The target is a bacterial YCII-related domain-containing protein; the sequence shown may be one domain of it. The site is a largely helical surface, addressed here by a 73-residue minibinder.

Target sequence: MAQYLLKMIQPVGIVPSFEELAPVMQKLGALQQELASEGSWVFGGGLHQPDSATMVRPGDGSPLITDGPFAEGAEFVGGVTIIDVADLDAALRWAKRYVDVTGLATEVTPFLAGPPGA

Starting binder sequence: DERRERQRRVIRILLEMLRNRENRSIQHFLYEHFDDFEEFLEEAAEDDGELSEEVEEIRRLLQEVRDEMRRNQ

Folding the sequences together gives this model.
Amino acid sequence: MAQYLLKMIQPVGIVPSFEELAPVMQKLGALQQELASEGSWVFGGGLHQPDSATMVRPGDGSPLITDGPFAEGAEFVGGVTIIDVADLDAALRWAKRYVDVTGLATEVTPFLAGPPGA
Amino acid sequence: DERRERQRRVIRILLEMLRNRENRSIQHFLYEHFDDFEEFLEEAAEDDGELSEEVEEIRRLLQEVRDEMRRNQ
Repeated sequence: MAQYLLKMIQPVGIVPSFEELAPVMQKLGALQQELASEGSWVFGGGLHQPDSATMVRPGDGSPLITDGPFAEGAEFVGGVTIIDVADLDAALRWAKRYVDVTGLATEVTPFLAGPPGA
Repeated sequence: DERRERQRRVIRILLEMLRNRENRSIQHFLYEHFDDFEEFLEEAAEDDGELSEEVEEIRRLLQEVRDEMRRNQ
């Protein structure tokens, strides 16, 4: 068993209406219930557009705080889900379901299993 | 007529979301759009009197979600 981070990739500045989002959110809720029924759902949630982000960076003497995301671009991570499944193949099967529901590219990244160098 | 069908479709989806309101993402979506849903529901009940009972039940459930989210802040 391993944990995987699924990132849903969204375009910056395009905000669907609540009427367009509602059926997608219902389907995401159903998908989360399927994951939970198998003991595979760990955590997840949607993220605001990048203009809500705040950076805290190393500074000279104290941390520097600036508005905005760590990188500017045409896309951002609009949602995340952490799942606990057997392997990458299982994670990719779930990620395909997320793509089918959302129409959004979904990045799959494994969590580290132990300390570096182990 | 097209508007009534759209309104009934949105209401059905909203009821399904409310059945799954323990889901954290659904809770946040309902909370974030609470005012939009209230405005939509008011218009739907005015446009179609047959929806009045469904709208009132949905309003009560939406208010429960909002109250729960505020208590857990």

All structures and effects described here are computed, not measured. The site runs from target Phe18 to Gln33, with His48 on a nearby loop. Initially, Ile13 and Met17 of the binder's first helix lie against target Ala22 and its neighbours, while Phe29, His33, Asp36, Phe37 and Phe40 of the second helix cover the Phe18 end. Binder Asn20 and Asn23 hydrogen-bond to target Gln33 and Gln32, respectively. Each design modifies the current lead, the best binder so far.

Val10 to Ser, set against the starting binder, leaves the predicted advantage with the starting binder. This first-helix valine only grazes target Glu19, yet serine yields no reliable model of the complex. A small polar group may weaken the nonpolar face of the helix.

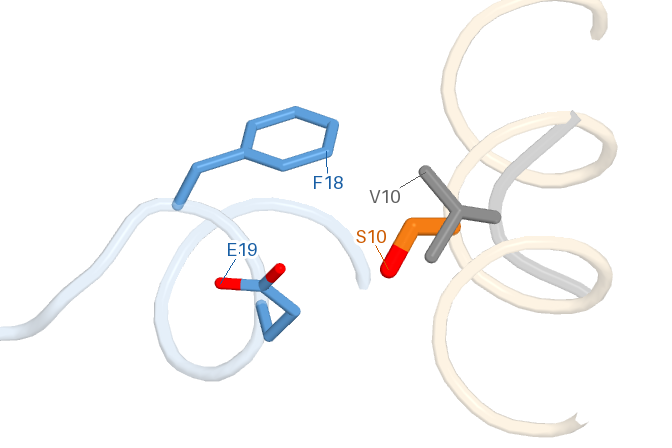
Val10 to Ser beside target Phe18 and Glu19, with the old side chain gray, the new one orange and target residues blue. Here and below, any dashes link polar atoms that lie close in one sampled model; the discussion ignores those that don't recur across predictions.

Following Phe37 to Ile, predicted affinity increases greatly. Both side chains rest against target Phe18, but with isoleucine, binder Val10 also settles against target Phe18 and Glu19. The smaller residue probably lets both helices close around the target's ring. This design becomes the current lead.

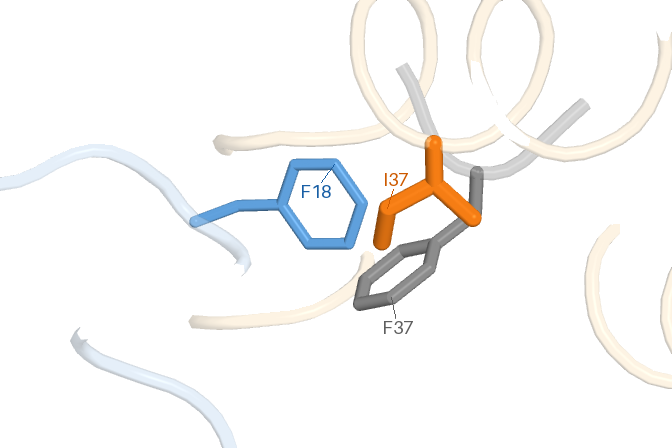
Phe37 to Ile beside target Phe18.

With Ile13 to Val and Phe29 to Tyr installed, the binder is expected to be inferior. Valine keeps the contact with target Ala22 but loses Pro23. Tyrosine still covers target Leu21, Ala22 and Met25, while exchanging packing against Phe18 for a hydrogen bond to its backbone. Either change could be responsible, and neither is kept.

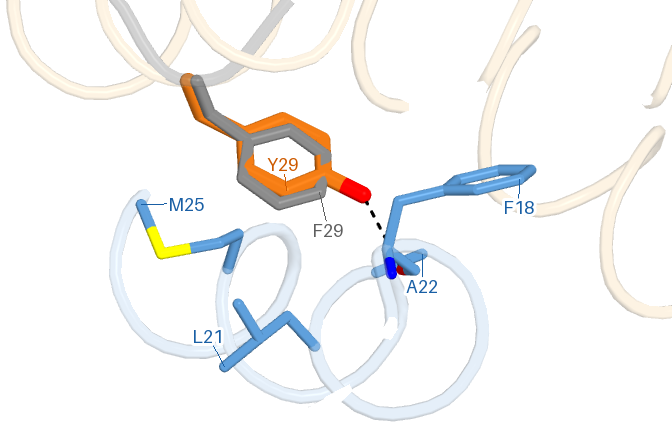
Phe29 to Tyr among target Phe18, Leu21, Ala22 and Met25.

Glu22 to Gly ties with the current lead in predicted binding. Neither residue at this binder loop position touches the target consistently, and the accompanying loss of contact between binder Val10 and target Glu19 has no evident cost. Glu22 stays.

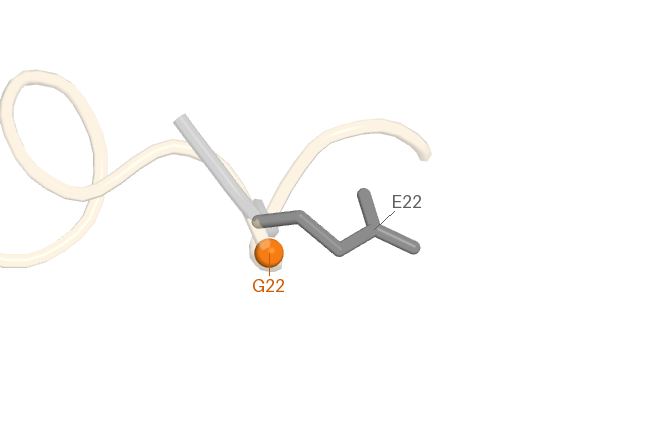
Glu22 to Gly, with no target residue close enough to draw.

Predicted affinity falls sharply following Phe40 to Asn. The second-helix phenylalanine lies against target Phe18 and Glu19, whereas the variant cannot be placed with confidence. A short amide presumably cannot replace the broad nonpolar cover of the ring, and Phe40 is retained.

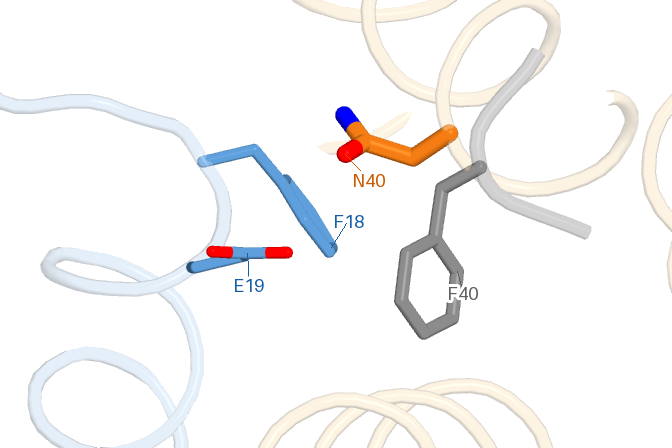
Phe40 to Asn beside target Phe18 and Glu19.

With Arg6 to Glu, the binder is modelled as equivalent. Arginine makes only marginal contact with target Glu19, and glutamate brings a like charge close to it. Binder Arg3 forms a salt bridge with Glu19, which may compensate. Binder Ile13 also gains target Gln26, while binder Met17 loses target Ala22. The lead is unchanged.

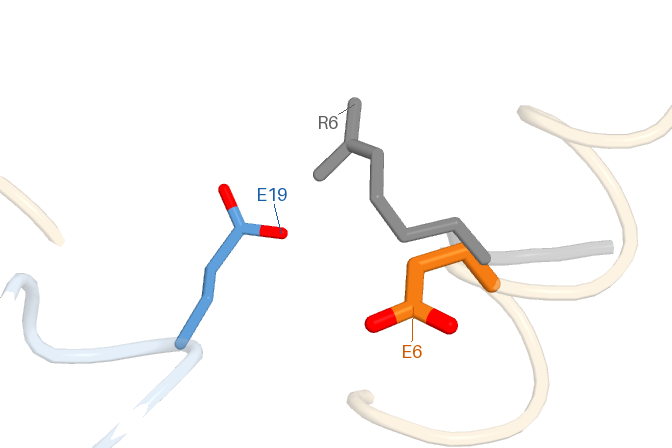
Arg6 to Glu near target Glu19.

For Glu16 to Asp versus the current lead, the predicted advantage goes to the variant. Glutamate scarcely reaches target Gln26, whereas aspartate both hydrogen-bonds to it and lies against it, joined by binder Ile13. The shorter side chain seems to hold its carboxylate at a better distance from the amide. Asp16 is carried forward.

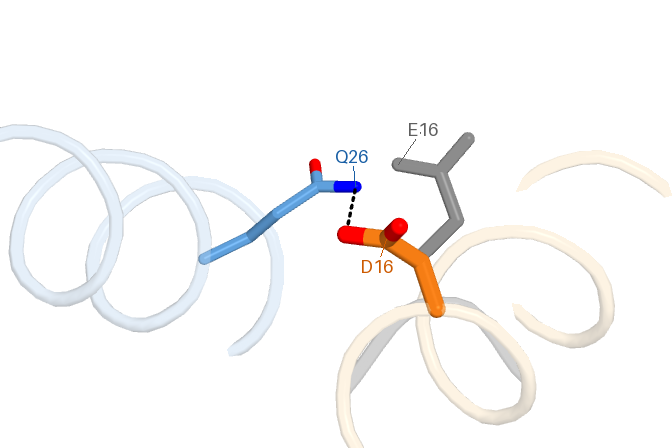
Glu16 to Asp beside target Gln26.

Following Asn23 to Asp, computed affinity decreases greatly. The hydrogen bond from this binder loop residue to target Gln32 dwindles to a glancing contact, and binder Asp16 and Met17 stop packing against target Gln26. Aspartate has a similar shape but is charged and lacks a hydrogen-bond donor, either of which could matter. Asn23 stays.

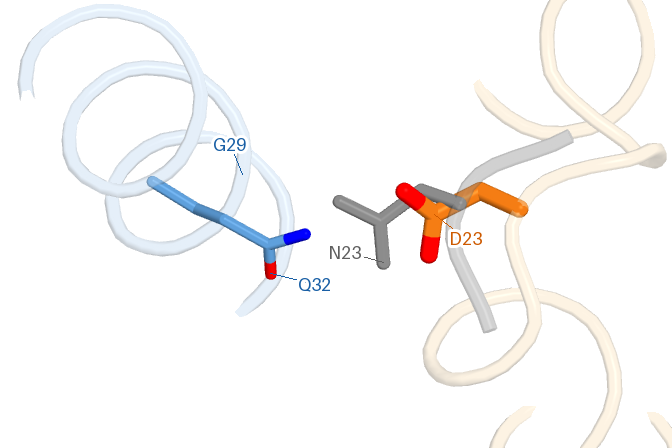
Asn23 to Asp near target Gly29 and Gln32.

With Met17 to Tyr installed, the binder is predicted to be far inferior. Methionine fits against target Ala22 and Gln26, but tyrosine gives no dependable binding arrangement. Its rigid ring is probably too bulky so close to the target helix, and it is discarded.

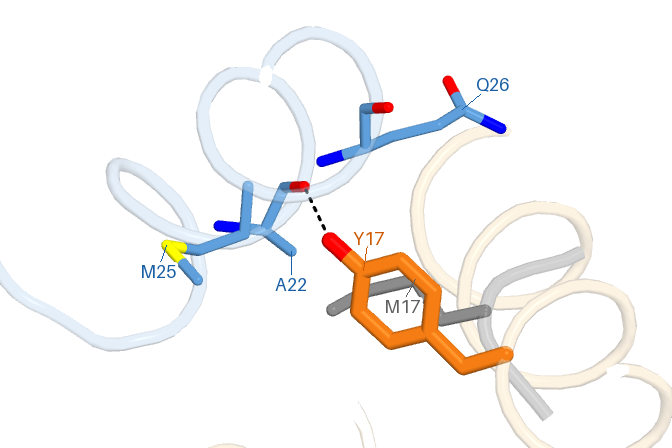
Met17 to Tyr near target Ala22, Met25 and Gln26.

Met17 to Leu together with Ser25 to Met has the predicted advantage over the current lead. Leucine keeps target Ala22 and Gln26 and adds target Met25. At binder position 25, in the second helix, serine only skims the surface, whereas methionine packs against target Met25 and Leu28. Both plausibly extend the hydrophobic interface, although their contributions cannot be separated. Both are carried forward.

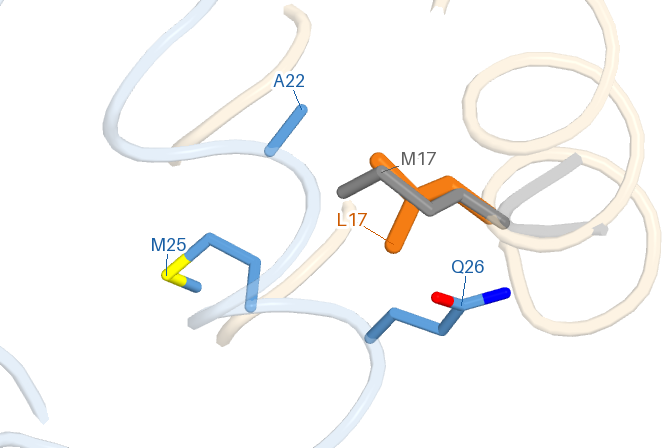
Met17 to Leu beside target Ala22, Met25 and Gln26.

Predicted affinity decreases following Leu17 to Ile. Isoleucine retains target Ala22 and Gln26 but loses target Met25, which binder Ile26 now touches. Branching next to the backbone appears to suit this space less well than the longer reach of leucine, which remains.

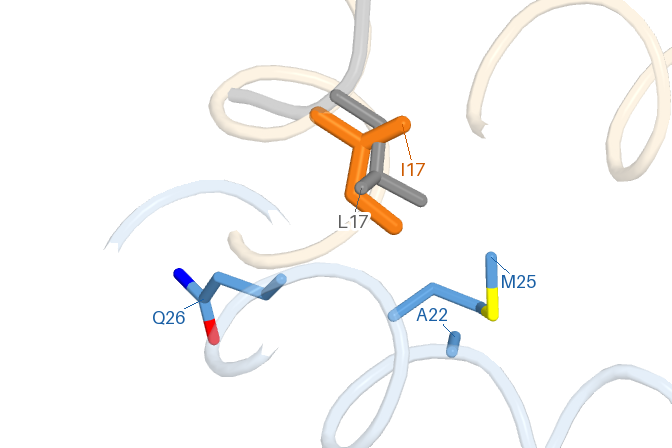
Leu17 to Ile beside target Ala22, Met25 and Gln26.

With His33 to Phe, the binder is expected to be equivalent. Both rings lie against target Phe18, and phenylalanine also reaches target Leu21. The added contact brings no evident benefit, so His33 is kept.

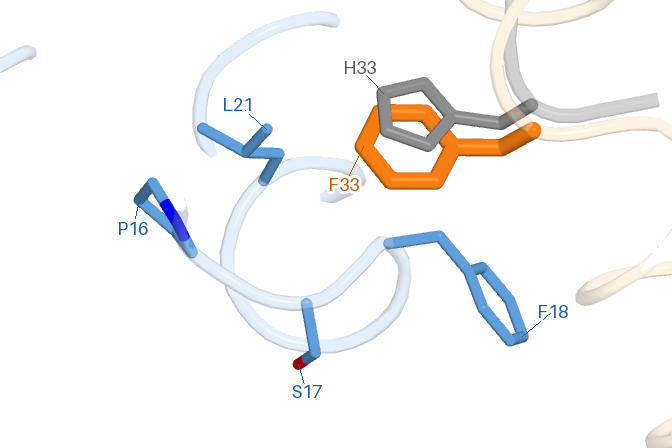
His33 to Phe near target Pro16, Ser17, Phe18 and Leu21.

Asp36 to Gln versus the current lead is a predicted tie. Either side chain borders target Phe18, suggesting that the negative charge is not essential here. Asp36 remains.

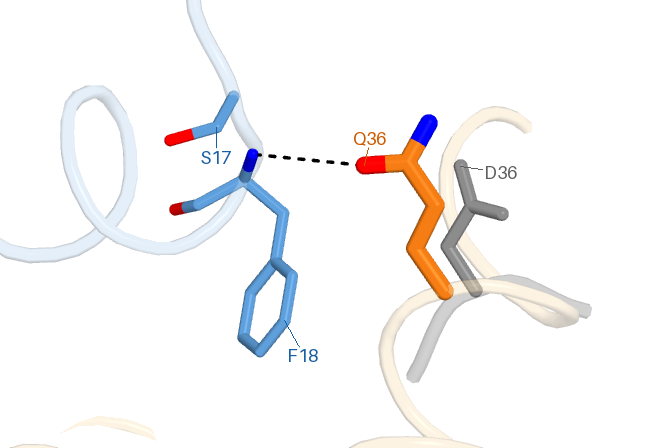
Asp36 to Gln near target Ser17 and Phe18.

Following Glu32 to Met, modelled affinity is maintained. This second-helix glutamate just brushes target His48, and methionine finds no lasting partner. The substitution is not adopted.

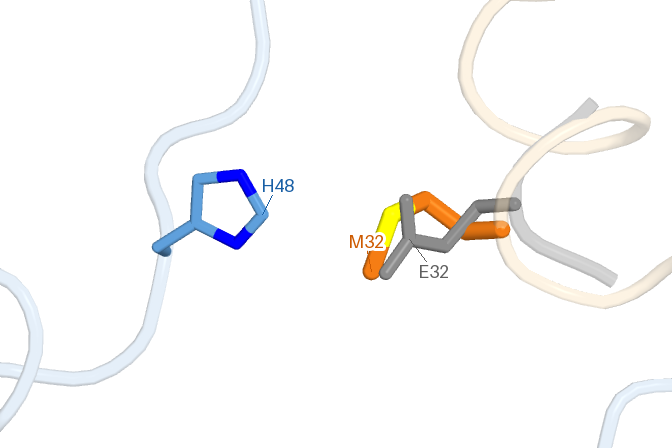
Glu32 to Met near target His48.

With Glu32 to Arg, the binder is again predicted to be equivalent. Arginine is as loosely associated with target His48 as glutamate is. Tolerance of acidic, nonpolar and basic residues suggests a peripheral position, and Glu32 stays.

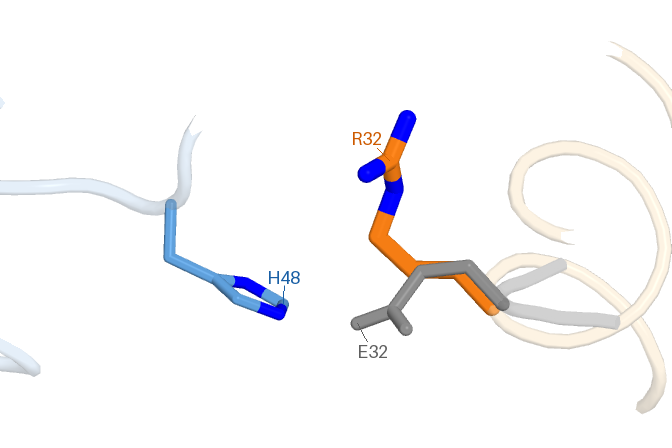
Glu32 to Arg near target His48.

For Asn23 to Thr, the predicted advantage lies with the current lead. Threonine touches target Gln32 without the hydrogen bond, and renewed contact between binder Val10 and target Glu19 does not compensate. Since neutral threonine and charged aspartate both lose the bond, the asparagine amide itself appears important.

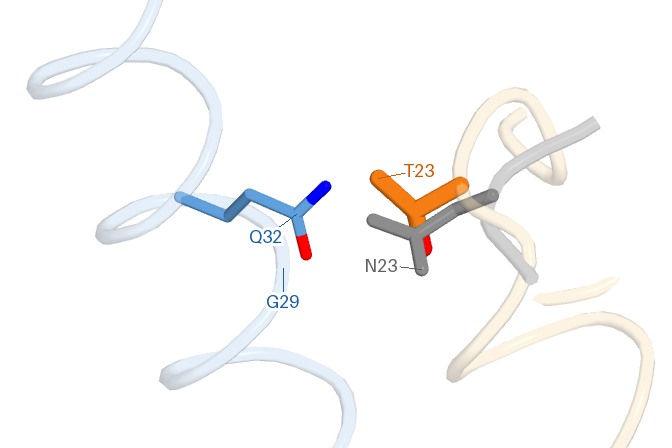
Asn23 to Thr near target Gly29 and Gln32.

Following Val10 to Leu combined with His33 to Tyr, predicted affinity is maintained. Leucine contacts target Glu19 in place of Phe18, and binder Phe40 loses Glu19. Tyrosine spreads over target Ser17, Phe18 and Leu21 and hydrogen-bonds to the backbone of Pro16. Gains and losses may cancel, or both substitutions may be neutral. Neither is kept.

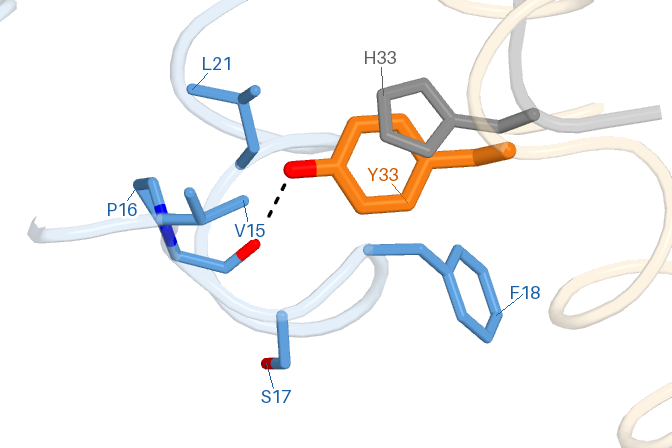
His33 to Tyr near target Pro16, Ser17, Phe18 and Leu21.

With Ile37 to Leu installed, the binder is expected to be inferior. Leucine still meets target Phe18, but binder Val10 and Leu14 no longer do. Isoleucine thus outperforms both its isomer and phenylalanine, probably because its shape lets the first helix reach the ring. Ile37 stays.

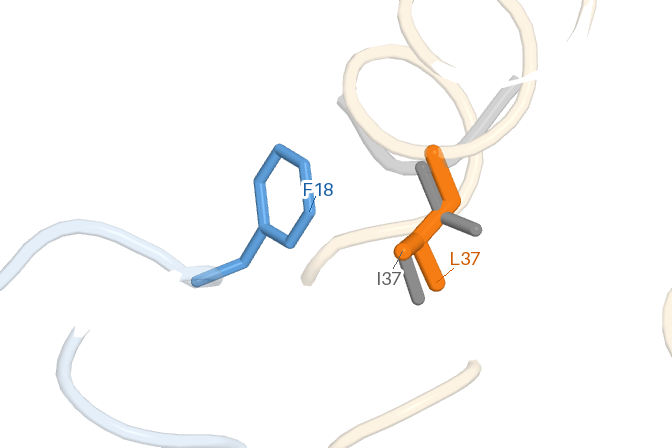
Ile37 to Leu beside target Phe18.

Phe29 to Ala together with Phe40 to Ala leaves a large predicted advantage with the current lead. Phe29 spans target Phe18, Leu21, Ala22 and Met25, and Phe40 covers target Phe18 and Glu19; without the rings, no credible complex emerges. Lost hydrophobic surface is the likely cause, although the share due to Phe29 is not isolated.

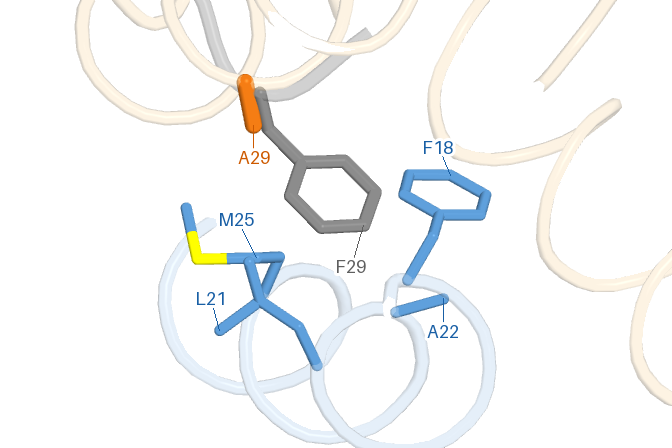
Phe29 to Ala among target Phe18, Leu21, Ala22 and Met25.

The best design overall carries Glu16 to Asp, Met17 to Leu, Ser25 to Met and Phe37 to Ile. It is predicted to bind far better than the starting binder, with a confidently modelled interface that also includes a salt bridge from binder Arg6 to target Glu19.

Final binder sequence: DERRERQRRVIRILLDLLRNRENRMIQHFLYEHFDDIEEFLEEAAEDDGELSEEVEEIRRLLQEVRDEMRRNQ

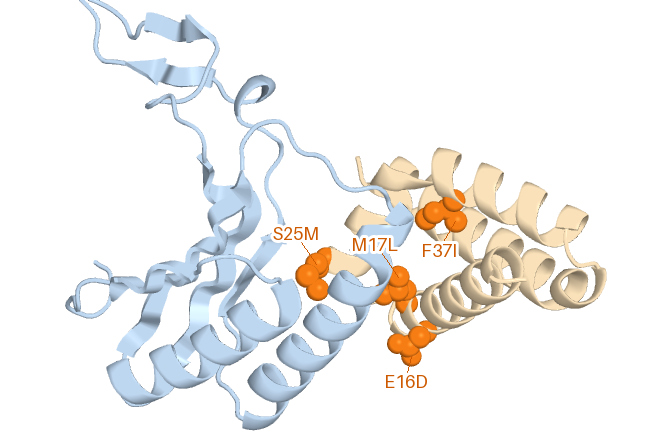
The final complex, with the target pale blue, the binder pale orange and side chains that differ from the start as orange spheres.

The predictions favor a binder that encloses target Phe18 in closely fitted nonpolar side chains: isoleucine at 37, phenylalanine at 40, and Val10 and Leu14 from the first helix. Along the target's hydrophobic strip from Leu21 to Leu28, they favor binder Ile13, Leu17, Met25 and Phe29, although only position 17 was varied alone. The target's glutamines are best met by short polar partners, binder Asp16 for Gln26 and binder Asn23 for Gln32. Binder positions 6, 22, 32, 33 and 36 tolerate the substitutions tried, and extra contacts there bring no predicted gain. The changes to avoid are small polar residues at 10 or 40, tyrosine or isoleucine at 17, phenylalanine or leucine at 37, loss of the amide at 23, and removal of the rings at 29 and 40 together.